Design review of a minibinder against a DUF2513 domain-containing protein

The target is a DUF2513 domain-containing protein from Methanomicrobiaceae.

Target sequence: MKRDMELVRQILLQIESSTGDDFANIQIENYSPEEIAYHVYLLKDAGLIEAEISYSMDSVKPEDYVIFRMTWAGHDFLDASRDEGLWKKAMGIIGEQVKSAPFDVIKTILVKMIELQLCQAIM

Starting binder sequence: HSEREEKREERERLLKALANTERQIEKEKEAIAKAEKKLKADGFKDKNLIAKYNDAKEVYELKKVLKKYFEAELAAL

Predicted structure:
Amino acid sequence: MKRDMELVRQILLQIESSTGDDFANIQIENYSPEEIAYHVYLLKDAGLIEAEISYSMDSVKPEDYVIFRMTWAGHDFLDASRDEGLWKKAMGIIGEQVKSAPFDVIKTILVKMIELQLCQAIM
Amino acid sequence: HSEREEKREERERLLKALANTERQIEKEKEAIAKAEKKLKADGFKDKNLIAKYNDAKEVYELKKVLKKYFEAELAAL
Repeated sequence: MKRDMELVRQILLQIESSTGDDFANIQIENYSPEEIAYHVYLLKDAGLIEAEISYSMDSVKPEDYVIFRMTWAGHDFLDASRDEGLWKKAMGIIGEQVKSAPFDVIKTILVKMIELQLCQAIM
Repeated sequence: HSEREEKREERERLLKALANTERQIEKEKEAIAKAEKKLKADGFKDKNLIAKYNDAKEVYELKKVLKKYFEAELAAL
């Protein structure tokens, strides 16, 4: 299953809007529960969220999850990715590597784009 | 597949990505130079050309970040 950075962004946005200490059963239009569970695992593995992952007895495939919170790194990533226009521009600039580049590299690109936009606004 | 074959395939992928990134950097450098020359000539008054100039600078700077990432990944293989 391939990484989808828009799904990553949407999951983080939903966690941010949550009012509870845990979050489960995320539903996002056009994404299957399997895709969402895989991306919750990826977010946990990368240290962007704290969560418990449940696996099927016969596979390593994430089946279910309980999300406790977003970490500091998760908040930083979401803040850098918040503007949809800049986000889409950054994904286009990164291209096919967006599916494999570390979250830190993607965040660095987003932060650099924000810096450049501020310099352009002064001009 | 052996670990050796996987590393070879990853190296090929990274080399292709690096080459594509380097071509884009050169393209943007040329666009920046052309736009800058025209903007200096008109006193930086053409709003559409300013926007194109700034876009090219953004892509140039961001592609340089990607280039450094690919170079680091290749060195680690």

Every structure and binding outcome here is a computed prediction, and nothing has been measured.

Once the edit Lys63 to Tyr is introduced, the starting design becomes a weaker binder in the prediction. Lys63, on the binder's second helix, rests against the target's Ile93 and hydrogen-bonds to its backbone. The variant cannot be placed reliably on the target, so loss of that bond is only a possible cause. The starting design remains the incumbent, the best so far.

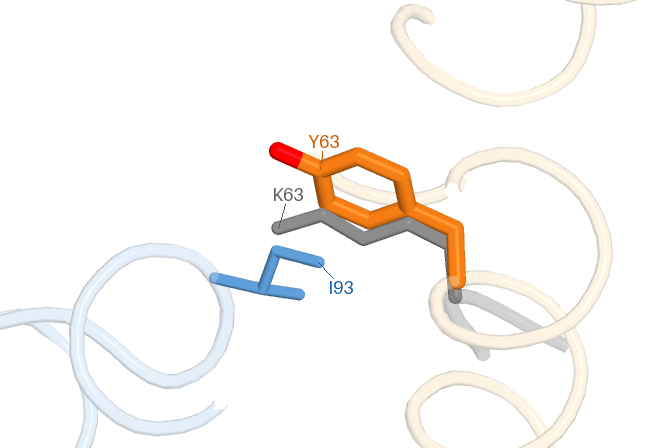
Lys63 to Tyr beside target Ile93, with the old side chain gray, the new one orange and the target blue. The close-ups each come from a single predicted structure, whose polar contacts are dashed; some don't hold up in repeat predictions, and the text doesn't count them.

When Asp55 to Asn is introduced into the incumbent, predicted binding holds steady. This second-helix aspartate forms a salt bridge with target Lys89, which the neutral asparagine only grazes. The charge pair seems to contribute little, and the edit is not kept.

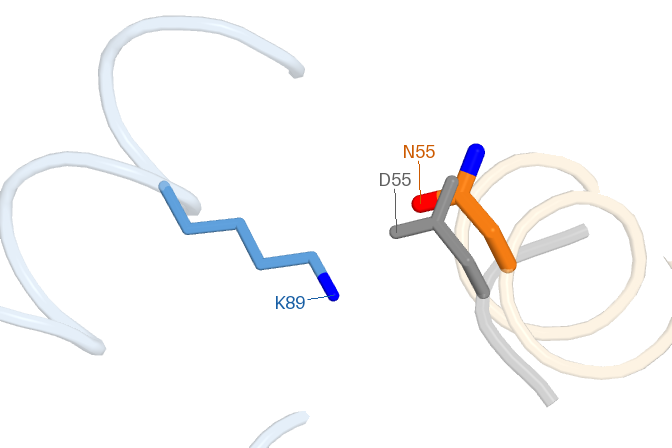
Asp55 to Asn, shown with target Lys89.

The Glu61 to Asp variant looks like a step backward in the model. Glu61 lies against target Leu116 from the second helix. Aspartate keeps the charge but is a carbon shorter, so reach may matter, although the variant yields no dependable complex to check. Glu61 stays.

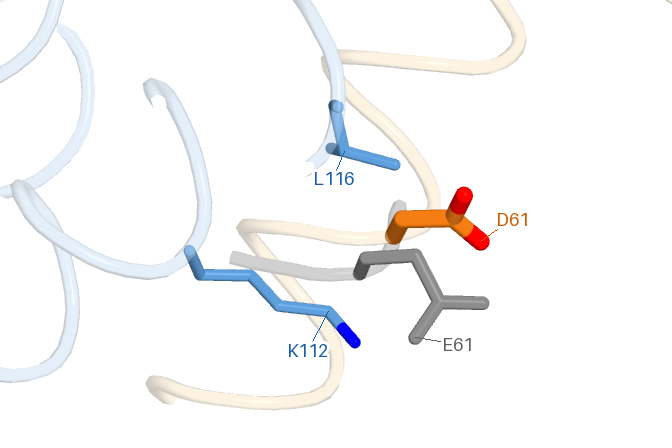
Glu61 to Asp, with target Lys112 and Leu116.

According to the prediction, Val65 to Ala makes the binder much worse at holding the target. Val65, also on the second helix, meets target Ile109. With alanine the binding position becomes uncertain, plausibly because a lone methyl group covers too little of that hydrophobic surface. The edit is dropped.

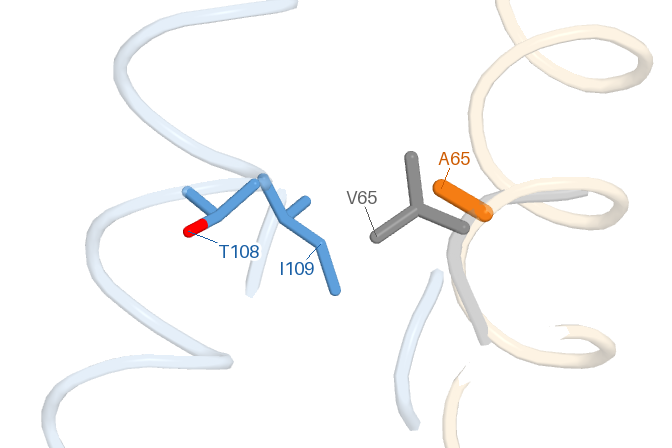
Val65 to Ala, with target Thr108 and Ile109.

The Lys63 to Trp edit is predicted to hurt binding. As with tyrosine, no trustworthy arrangement emerges. Both results suggest that a bulky ring substitutes poorly for a flexible lysine whose amine reaches the backbone of target Ile93. Lys63 stays.

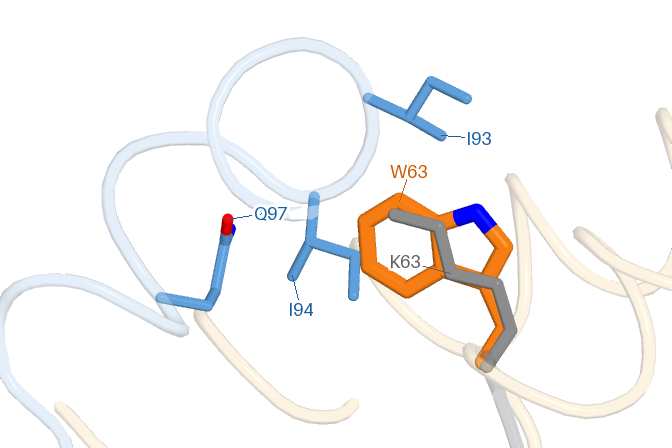
Lys63 to Trp, with target Ile93, Ile94 and Gln97.

With Leu62 to Trp, the binder is expected to bind far less avidly. Leu62 sits in the middle of the contact face, among target Ile93, Ile109, Lys112 and Met113. Tryptophan is probably too large for that space, though the model settles on no convincing complex. The incumbent stands.

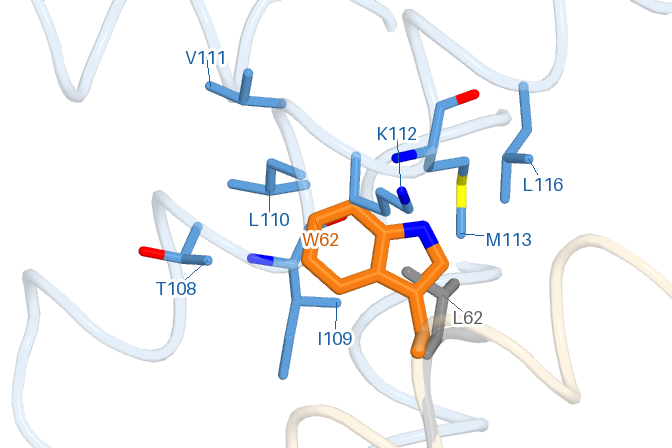
Leu62 to Trp, laid onto the earlier design's pose, with target residues including Ile109, Lys112 and Met113.

Once Glu58 to Met is introduced, the design becomes a tighter binder in the model. The second-helix glutamate makes a salt bridge to target Lys89, hydrogen-bonds to Gln117 and touches Leu116. Methionine gives up the polar bonds but lies against all three and adds target Met113, suggesting that this patch favors flexible nonpolar packing. This variant becomes the incumbent.

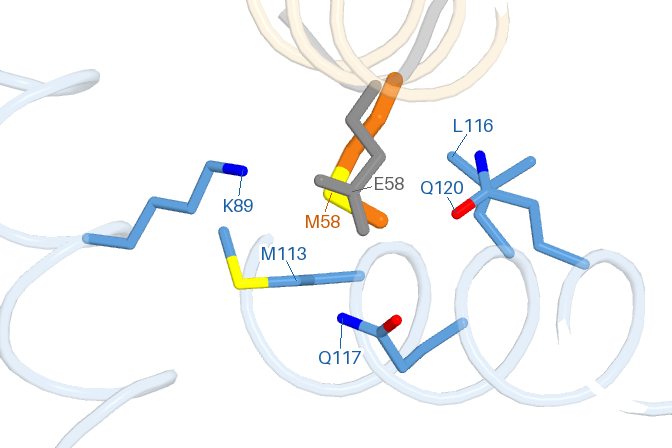
Glu58 to Met, with target Lys89, Met113, Leu116 and Gln117.

When Tyr69 to Glu is introduced into the incumbent, predicted binding declines. Late in the second helix, Tyr69 covers the target's loop residues Ala101 and Pro102 along with Val105. Glutamate retains only Val105, and a new contact between binder Leu62 and target Leu116 apparently does not make up for leaving the loop. Tyr69 stays.

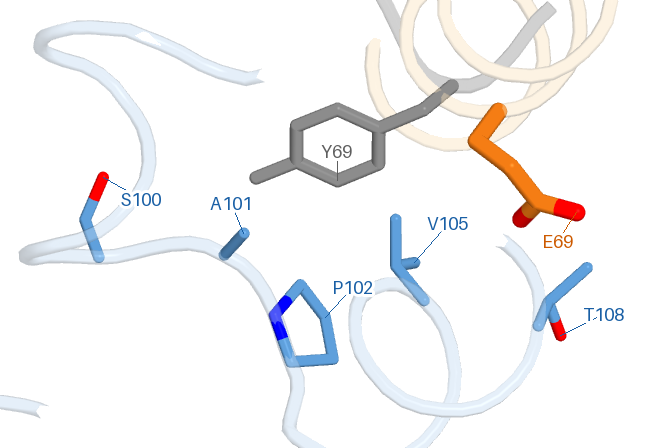
Tyr69 to Glu, with target Ala101, Pro102 and Val105.

The Leu66 to Tyr variant looks like a large step backward in the prediction. Leu66, on the second helix, nestles against target Ile94 and Ile109. Tyrosine keeps both, adds Gln97, Ala101 and Val105, and hydrogen-bonds to the Gln97 backbone, while binder Tyr69 loses target Ala101. The ring may crowd its neighbor, but the contacts alone do not explain so large a drop. The edit is discarded.

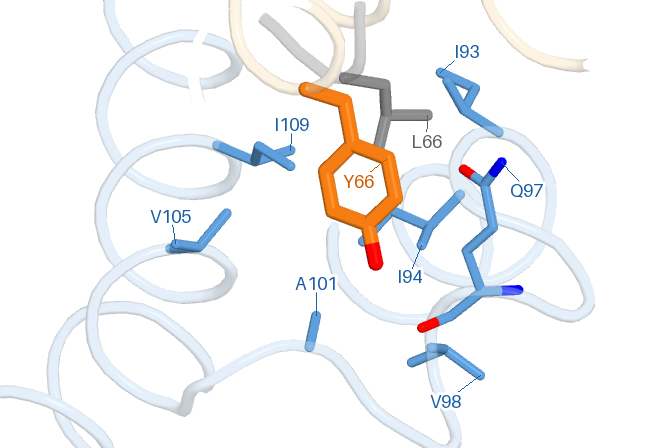
Leu66 to Tyr, with target Ile94, Gln97, Ala101, Val105 and Ile109.

According to the prediction, Tyr69 to Ile leaves the binder much worse at holding the target. Isoleucine, like glutamate, touches only target Val105. Binder Leu62 also trades target Ile109 for Leu116, and binder Leu66 loses target Ile94. Hydrophobicity alone seems insufficient without the ring's reach to the loop, and Tyr69 again stays.

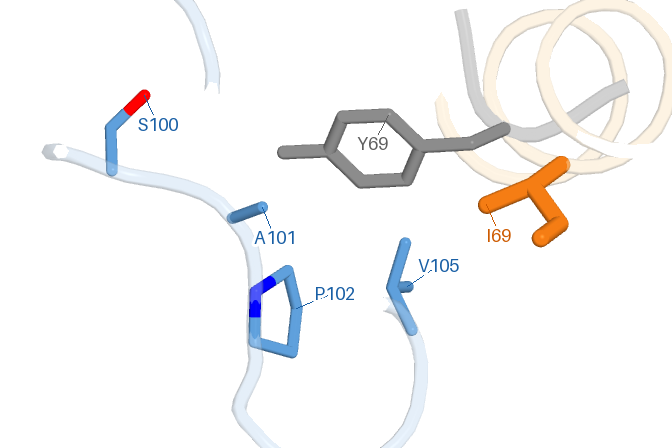
Tyr69 to Ile, with target Ser100, Ala101, Pro102 and Val105.

The Met58 to Tyr edit hurts modelled binding. Tyrosine retains target Lys89, Met113 and Leu116 but exchanges Gln117 for Gln120, to which it hydrogen-bonds. A rigid ring may fit this surface less comfortably than methionine, despite the added bond. Met58 is retained.

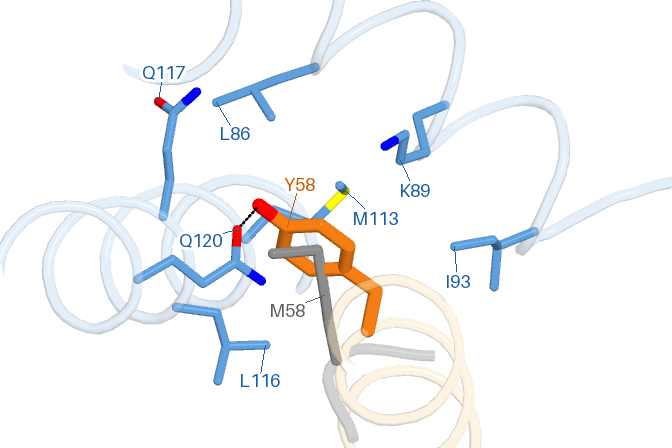
Met58 to Tyr, with target Lys89, Met113, Leu116, Gln117 and Gln120.

With Val65 to Ile, the binder is expected to bind more avidly. Isoleucine keeps target Ile109 and extends to Thr108 and Lys112. Together with the alanine result, this suggests that the site rewards fuller aliphatic coverage. The edit joins Met58 in the incumbent.

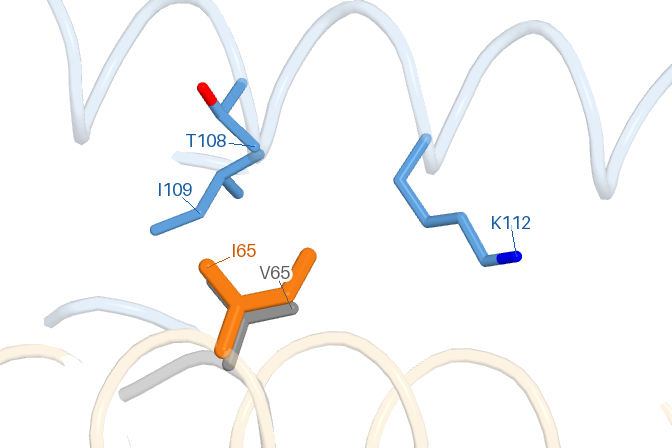
Val65 to Ile, with target Thr108, Ile109 and Lys112.

Once Leu66 to Trp is introduced, the design is computed to be a weaker binder. Tryptophan adds target Gln97, Ala101 and Val105 to leucine's Ile94 and Ile109, while binder Met58 loses target Lys89. Both rings tried here cost a contact elsewhere, so bulk may disturb how the helix sits. Leu66 stays.

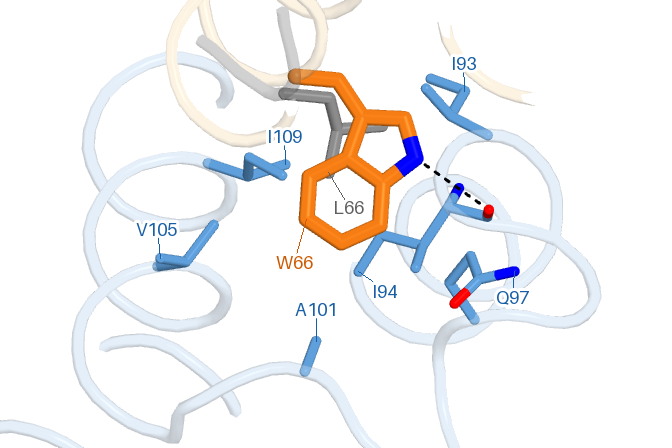
Leu66 to Trp, with target Ile94, Gln97, Ala101, Val105 and Ile109.

When Leu62 to Val is introduced into the incumbent, predicted binding improves. Valine holds target Ile93, Ile109 and Met113 and releases Lys112. The contacts do not explain the gain, but a smaller residue may let the helices settle together, consistent with the tryptophan result at this position. The incumbent now carries Met58, Val62 and Ile65.

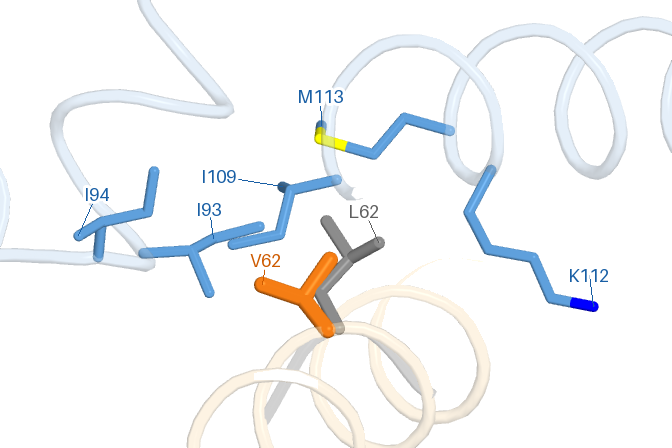
Leu62 to Val, with target Ile93, Ile109, Lys112 and Met113.

The Glu30 to Lys variant looks like a wash in the model. This position is on the binder's first helix, and neither side chain makes lasting contact with the target, which is probably why reversing the charge matters so little. The edit is not carried forward.

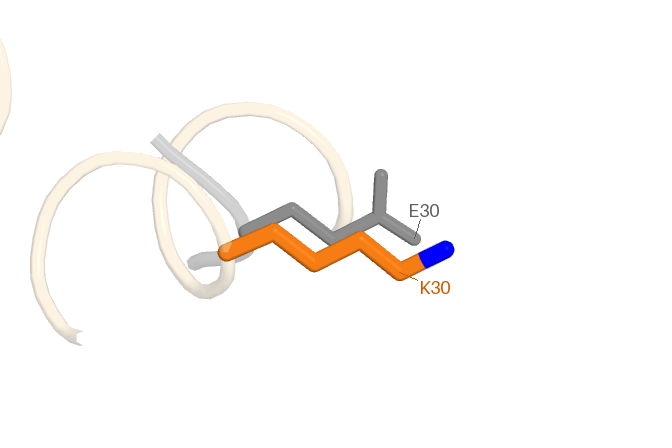
Glu30 to Lys, with no target residue near enough to draw.

According to the prediction, Val62 to Asp makes the binder no better or worse at holding the target. Aspartate meets the same target residues, Ile93, Ile109 and Met113. A charge among such nonpolar neighbors would normally be costly, so the model appears more sensitive to size than polarity here. Val62 stays.

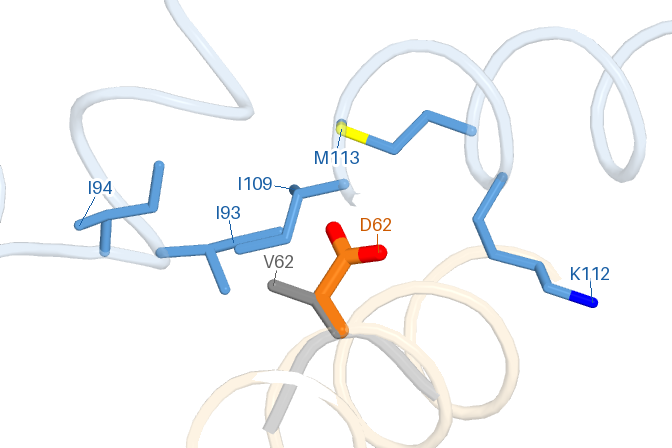
Val62 to Asp, with target Ile93, Ile109 and Met113.

The Leu66 to Val edit is neutral for predicted binding. Valine leaves target Ile94 and Ile109 for Val98, which binder Tyr69 and Phe70 now also touch. The new hydrophobic contacts may offset the lost ones, and the incumbent keeps Leu66.

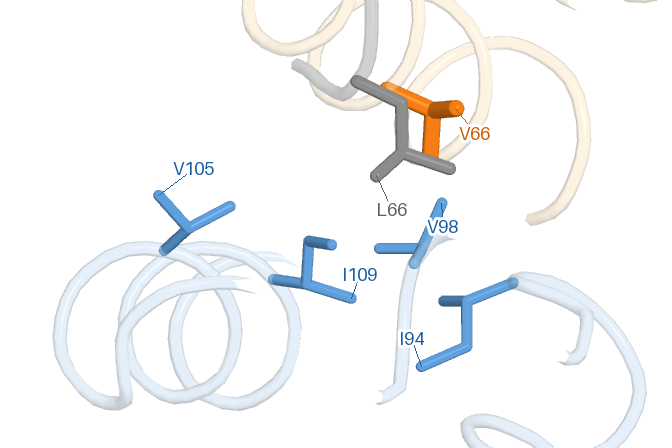
Leu66 to Val, with target Ile94, Val98, Val105 and Ile109.

The best design overall combines Glu58 to Met, Leu62 to Val and Val65 to Ile. It is predicted to bind far better than the starting design, and its interface is modelled with confidence.

Final binder sequence: HSEREEKREERERLLKALANTERQIEKEKEAIAKAEKKLKADGFKDKNLIAKYNDAKMVYEVKKILKKYFEAELAAL

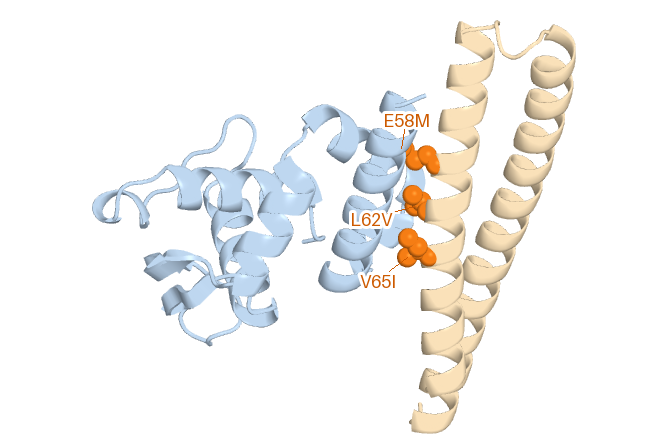
The final complex, with the target pale blue, the binder pale orange and side chains that differ from the start as orange spheres.

The predictions favor a binder that lays one helix across the target's hydrophobic surface around Ile93, Ile109, Met113 and Leu116, with each side chain sized to its site. On the binder, that means flexible methionine at 58, a compact residue such as valine at 62, isoleucine at 65, and leucine or valine at 66. Tyr69 is preferred for reaching the target's loop at Pro102, Lys63 for bonding to the backbone of target Ile93, and Glu61 for lying along target Lys112 and Leu116. Binder Asn54, Val59 and Phe70 also contact the target but remain untested, while the Asp55 salt bridge appears dispensable.

The predictions disfavor the aromatic replacements tried at binder positions 58, 62, 63 and 66, shorter side chains at 61 and 65, and removal of the ring at 69. Extra contacts or hydrogen bonds are a poor guide on their own, since several variants gain them and are still predicted to bind less well.